The target is an HNH endonuclease from Alphaproteobacteria, and the sequence used here may represent only one domain of the protein.

Target sequence: RPFNANSAQTQFKKGDAPANRLPLWSERHNEDGYIEIKVPQRNPHTGHSTRFMHKHRYLWELENGPLPTGMCLKALDGDKTNTDPSNWKMIPRALLPRLNGRFGRDYENAAPEMKPLILATAQLEHASREAKKR

The site combines strand residues W25, S26, E27 and I37, helix residues K55, Y58, L59 and L62, and loop residues P23, L24, P40, Q41, R42, S49 and T50. The binder is a helical miniprotein of 63 residues.

Starting binder: MSELERQIEEFLKKLGLSAPEEIQDNYDRYKKGELSESQRKIQEEPIKKYPELFELIDKLKAQ

Modelled complex:
Amino acid sequence: RPFNANSAQTQFKKGDAPANRLPLWSERHNEDGYIEIKVPQRNPHTGHSTRFMHKHRYLWELENGPLPTGMCLKALDGDKTNTDPSNWKMIPRALLPRLNGRFGRDYENAAPEMKPLILATAQLEHASREAKKR
Amino acid sequence: MSELERQIEEFLKKLGLSAPEEIQDNYDRYKKGELSESQRKIQEEPIKKYPELFELIDKLKAQ
Repeated sequence: RPFNANSAQTQFKKGDAPANRLPLWSERHNEDGYIEIKVPQRNPHTGHSTRFMHKHRYLWELENGPLPTGMCLKALDGDKTNTDPSNWKMIPRALLPRLNGRFGRDYENAAPEMKPLILATAQLEHASREAKKR
Repeated sequence: MSELERQIEEFLKKLGLSAPEEIQDNYDRYKKGELSESQRKIQEEPIKKYPELFELIDKLKAQ
């Protein structure tokens, strides 16, 4: 029996598939451990009229205004799913290599009680280097 | 498309927002009490910021 006629029609009508059908403010876990939230902003990569963004960033920017260029947000408790804005500290993106487990202090895998020390040490080292540039 | 629908789309364009149908569907869910408490609180900010938009949506739904 032929098995291609229905496939052709299905494929012909598939012009709007794989569109994300979740409603606004839907949440999902991404593979990097963050929670994402669907917002009504155009996705510049797909052209779709909605996109997902990090929920912690969305909530942080509601309280604090737009995240400045060159800055990023780091979870104070190391729990990427704790999206309370008080858990997220704005740091220079340039600080990240000092926290990177591959070439830095491995902040992400450190014991919870060590994370403040690791972050403070990285911030002090960064600030010392930047002060010399003044 | 109705005049109200056109006005809603023009309003969204001025704000840099998109997805007029999803905004309307989500607002309907908000009014029906179908959003979680977290989602309801998130939805309340655009209602406060852009009351004219949601007034247009209310008019559209009432016709």

Nothing here has been measured: every structure and every effect on binding is a computed prediction. Each trial alters the current lead, meaning the best design so far, and is judged against it. The first lead is the starting binder, for which no reliable placement on the target is found.

Trial 1 combines N26D and S38P, which together appear inconsequential for predicted binding. The first change puts a negative charge in the binder's second helix, and the second puts a rigid proline in its third. The binder has no dependable position before or after, so there are no contacts to interpret. Neither change is kept.

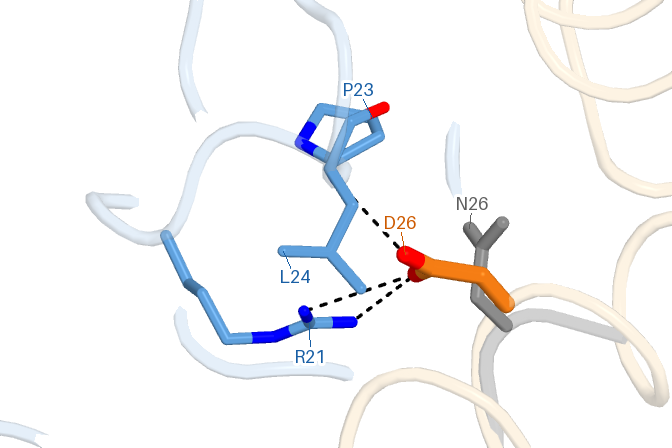
Close-up of N26D near target R21, P23 and L24, with the old side chain gray, the new one orange and the target's residues blue. In every panel, a dashed line is a polar contact in that particular model; the discussion ignores those that don't recur across predictions.

Trial 2 makes E22D, and the predicted affinity far exceeds that of the current lead. The binder now takes up a defined position, with D22, in its second helix, resting against target L24. Aspartate keeps the charge of glutamate but is one methylene shorter and less flexible, which may let it sit more neatly beside the leucine. This single contact hardly explains so large an effect. The variant becomes the current lead.

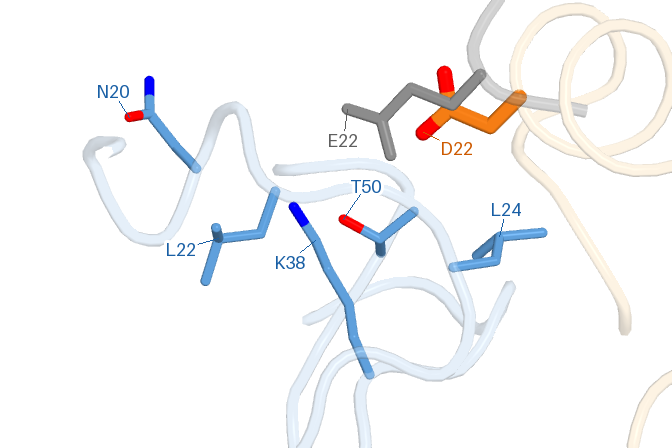
Close-up of E22D with target N20, L22, L24, K38 and T50.

Trial 3 makes S18F, which is likely, relative to the current lead, to be highly detrimental to binding. Binder S18 lies in a loop, where its main chain forms a hydrogen bond with that of target P40. It also hydrogen-bonds to the backbone of target P40, R42 and S49, and lies against that last residue. With phenylalanine, the binder can no longer be placed reliably. A small hydroxyl side chain suits a cluster of backbone polar groups, whereas a phenyl ring presumably neither fits nor replaces the bonds. S18 stays.

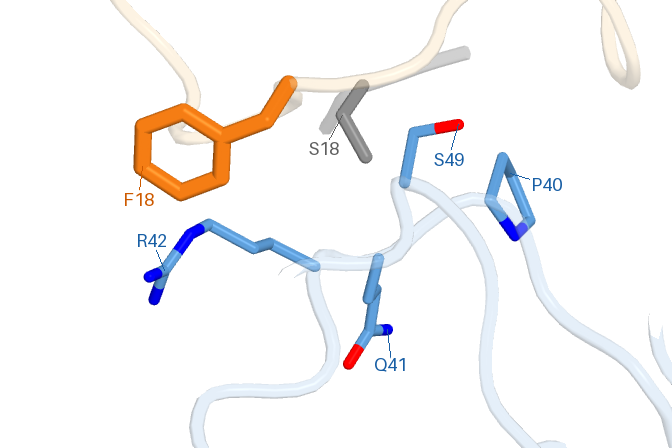
Close-up of S18F with target P40, Q41, R42 and S49.

Trial 4 adds N26Y to the binder, which should make binding weaker. In the lead, N26 of the second helix touches target L24. The variant is modelled in a different position, with the tyrosine against target L117, A120, T121 and L124, away from the site. The large ring may fit poorly beside target L24 and find more room on this other nonpolar patch. New contacts need not mean a better complex, and the change is dropped.

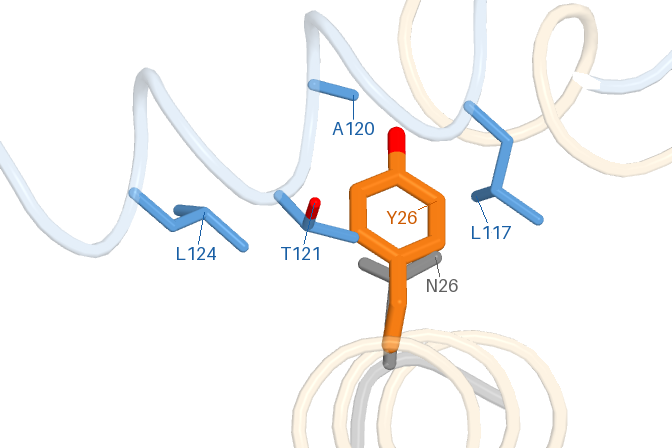
Close-up of N26Y with target L117, A120, T121 and L124.

Trial 5 makes Q39W, which probably impairs binding severely. Binder Q39, in the third helix, lies against target W25, and with tryptophan in its place the complex loses its defined arrangement. Two aromatic rings can stack well, but only given the right space and angle. Here a rigid indole seems unable to occupy the room used by a slender, flexible glutamine. The lead is unchanged.

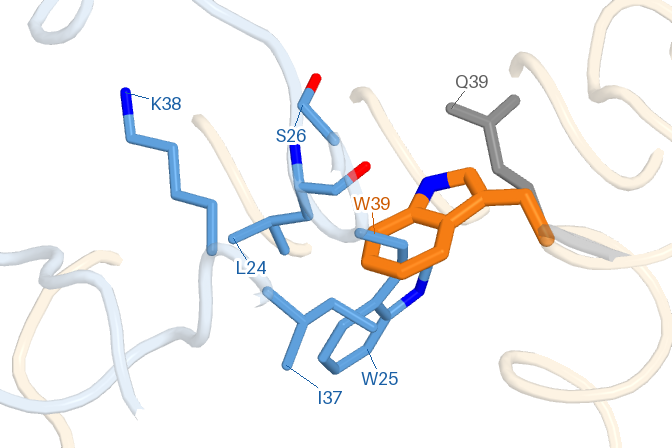
Close-up of Q39W with target L24, W25, S26, I37 and K38.

Trial 6 pairs N26L with Y50F, a combination that appears strongly detrimental to predicted binding. In the lead, binder N26 touches target L24, while binder Y50, in a loop, has no consistent partner. The variant finds no trustworthy position. Both changes remove polar groups, and leucine may seem a natural neighbor for another leucine, but the added nonpolar character brings no evident benefit. The loss cannot be assigned to either change, and both are discarded.

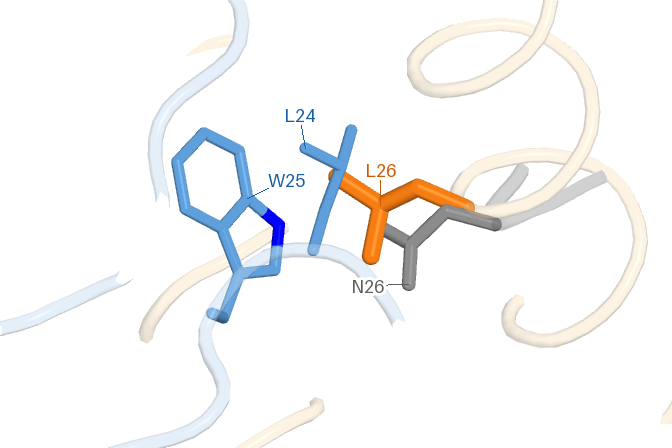
Close-up of N26L with target L24 and W25.

Trial 7 pairs L17V with A19I, and the predicted affinity trails far behind that of the current lead. These binder loop residues flank S18: L17 grazes target P40 and Q41, and A19 rests on target S49. After the changes, no clear binding arrangement remains. Valine and isoleucine both branch close to the backbone, so they may distort or crowd the loop that presents the serine, though their separate effects are unknown. Neither is kept.

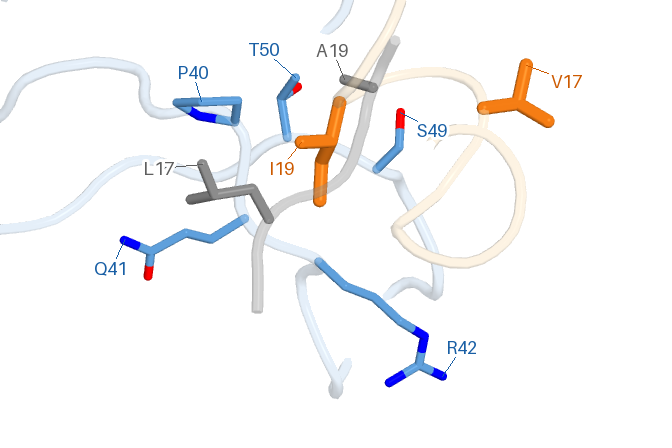
Close-up of L17V and A19I with target P40, Q41, R42, S49 and T50.

Trial 8 makes L17Y, which is likely to bind the target less well than the current lead. The leucine's light touch on target P40 and Q41 gives way to a complex whose arrangement is uncertain. So small a contact does not explain the loss, and the leucine may matter more for shaping the binder's own loop. L17 is retained.

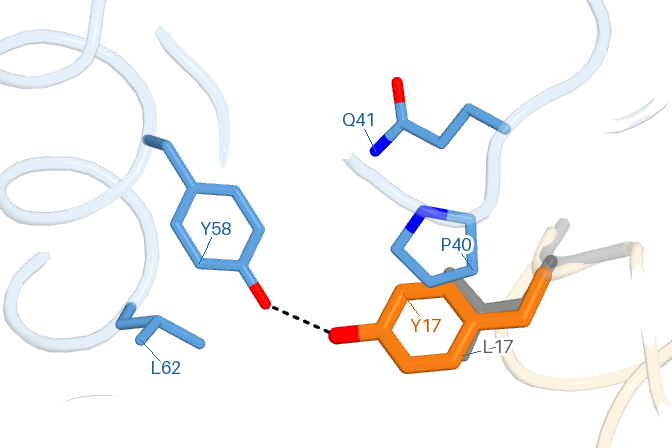
Close-up of L17Y with target P40, Q41, Y58 and L62.

Trial 9 introduces S18N, which should make binding much weaker. The serine's hydrogen bonds to the backbone of target P40, R42 and S49 have no identifiable replacement, since the variant does not settle into a dependable position. Asparagine can form hydrogen bonds, but its amide is larger than a hydroxyl and reaches farther. Polarity alone therefore seems insufficient in this spot, and the lead keeps its serine.

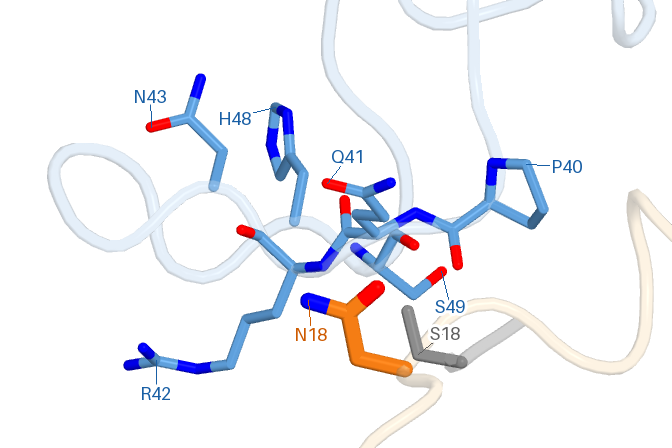
Close-up of S18N with target P40, Q41, R42, N43, H48 and S49.

Trial 10 combines N26S and I42V, which together probably improve binding. Binder S26 preserves the asparagine's contact with target L24 and adds a hydrogen bond to target W25. In the third helix, V42 lies against target W25 and I37, just as the isoleucine does. The new bond is a plausible source of the gain, but the smaller valine could also ease the fit, and neither change is tested alone. Both pass into the current lead.

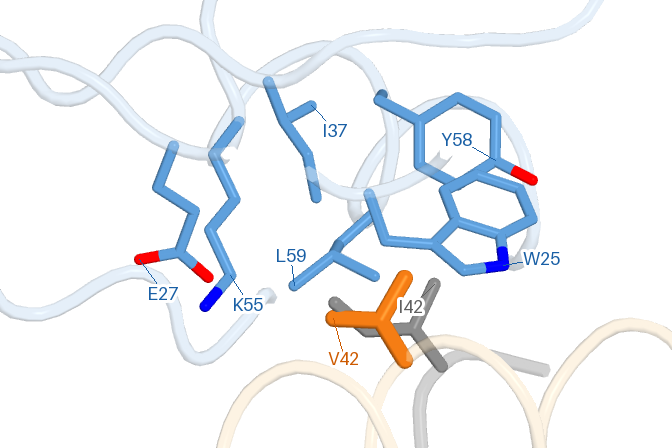
Close-up of I42V with target W25, E27, I37, K55, Y58 and L59.

Trial 11 pairs S18L with A19L, and these changes appear very damaging to predicted binding. The binder loop ordinarily hydrogen-bonds to the target backbone through S18 and touches target S49 through both residues. With two leucines, the binder has no credible placement. Loss of the hydroxyl could be enough, judging from the other replacements of S18, so the trial says little about A19L itself. Both are set aside.

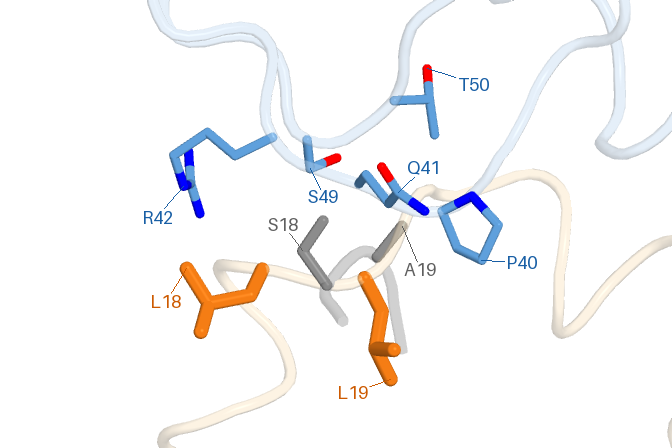
Close-up of S18L and A19L with target P40, Q41, R42, S49 and T50.

Trial 12 makes D22E, restoring the starting residue, and the predicted affinity trails that of the current lead. Aspartate sits firmly against target L24, whereas glutamate only brushes target L24, K38 and T50. The longer side chain comes near a lysine but forms no evident salt bridge. As the charge is the same, the result agrees with trial 2 in suggesting that length matters here. D22 remains.

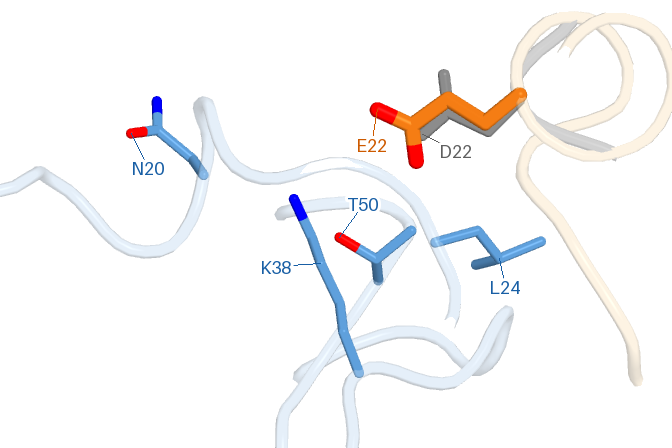
Close-up of D22E with target N20, L24, K38 and T50.

Trial 13 makes Q24K, which is likely, relative to the current lead, to be neutral for binding. Neither glutamine nor lysine at this position in the binder's second helix makes lasting contact with the target. Exchanging one long polar side chain for another away from the interface would be expected to matter little, even with an added charge. The change is not carried forward.

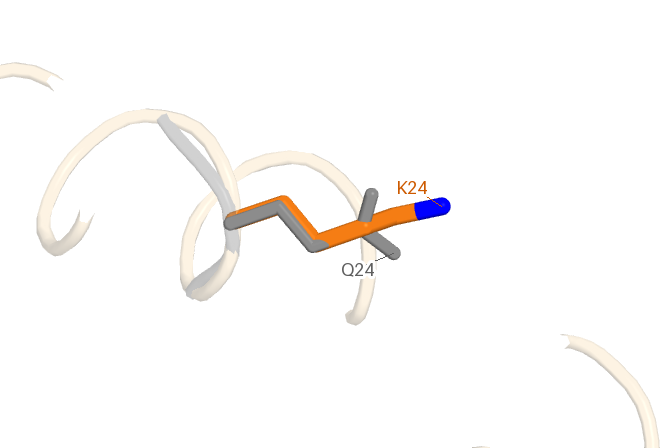
Close-up of Q24K, with no target residue near enough to be drawn.

Trial 14 introduces K49A, which should weaken binding. Binder K49, in the third helix, lies against target L62 and hydrogen-bonds to its backbone. Lysine suits this double role because it has a hydrocarbon stem and an amino tip. Alanine loses the bond and scarcely reaches the leucine. Binder P46 comes into closer contact with target W25, but this apparently does not compensate, and K49 stays.

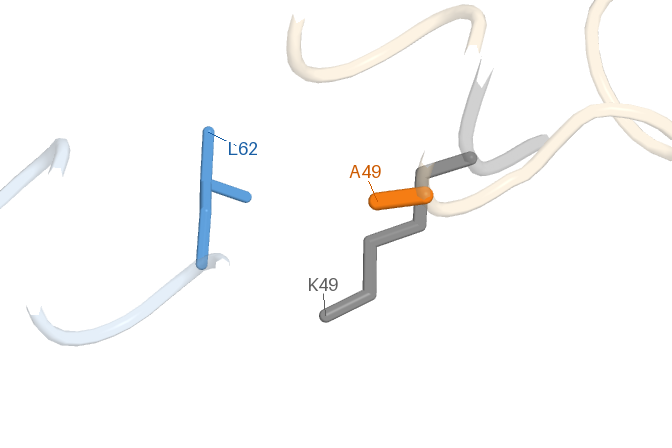
Close-up of K49A with target L62.

Trial 15 makes S18M, which probably impairs binding greatly. The methionine keeps the main-chain hydrogen bond with target P40 and lies against target R42 and S49, but the serine's other bonds, to the backbone of target P40, R42 and S49, are gone. Because the residue stays at the same site, the comparison is instructive: nonpolar contact seems a poor substitute for a precisely placed hydroxyl. The change is rejected.

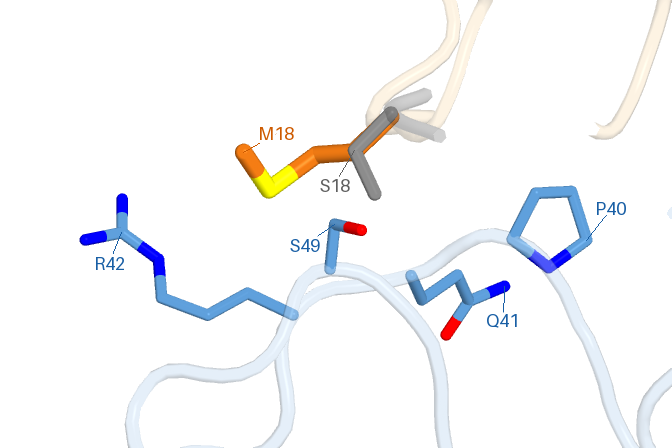
Close-up of S18M with target P40, Q41, R42 and S49.

Trial 16 makes P46V, which appears highly beneficial to predicted binding. The proline, in the binder's third helix, only skims target W25, while valine nestles against both target W25 and Y58. Nearby, binder V42 gains contact with target L59, and binder E45 loses contact with target L62. Valine's branched, nonpolar side chain plausibly fills the space by the two rings better. It also restores a backbone NH, which may let the helix adjust. The variant becomes the current lead.

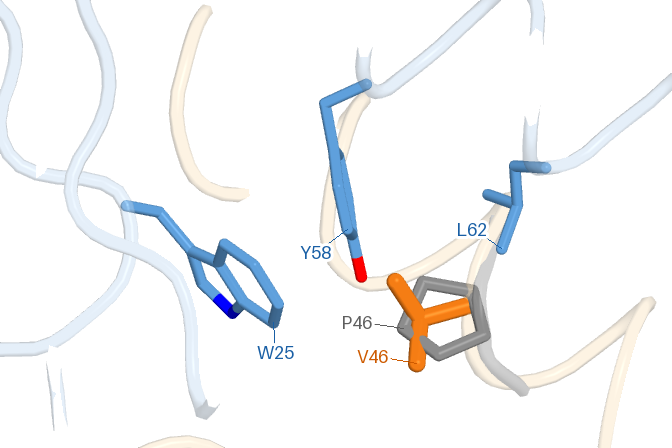
Close-up of P46V with target W25, Y58 and L62.

This last variant is the best design overall, carrying E22D, N26S, I42V and P46V. It has a confidently modelled interface and is predicted to bind far better than the starting binder.

Final binder: MSELERQIEEFLKKLGLSAPEDIQDSYDRYKKGELSESQRKVQEEVIKKYPELFELIDKLKAQ

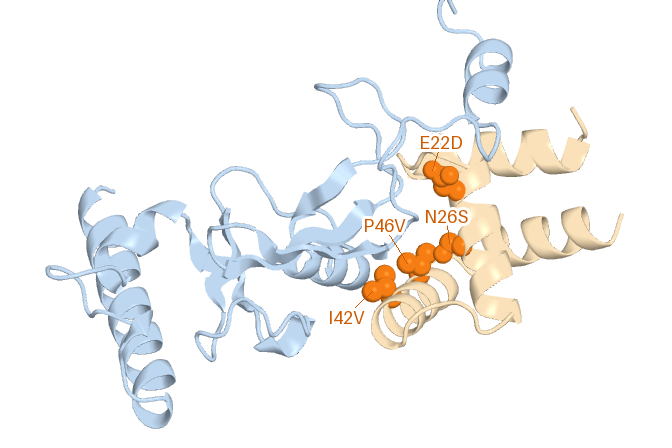
The whole final complex, with the target pale blue, the binder pale orange and the side chains that differ from the start as orange spheres.

For this target, the predictions favor compact side chains that fit closely. In the binder's loop, position 18 calls for serine to bond with the backbone of target P40, R42 and S49, flanked by L17 and A19. In the second helix, D22, I23 and S26 gather around target L24, with I23 also reaching target P40 and the serine bonding to target W25. In the third helix, the valines at 42 and 46 cover a nonpolar patch formed by target W25, I37, Y58 and L59.

Polar residues border that patch in the modelled complex. Binder Q39 rests on target W25, binder Q43 hydrogen-bonds to it, and binder S38 bonds to target E27 and K55. Binder K49 and Y50 both meet target L62, and position 49 appears to need a long side chain with a hydrogen-bonding tip. The predictions argue against larger replacements for S18, large aromatic rings at binder positions 17, 26 and 39, glutamate at 22, proline at 46 and alanine at 49.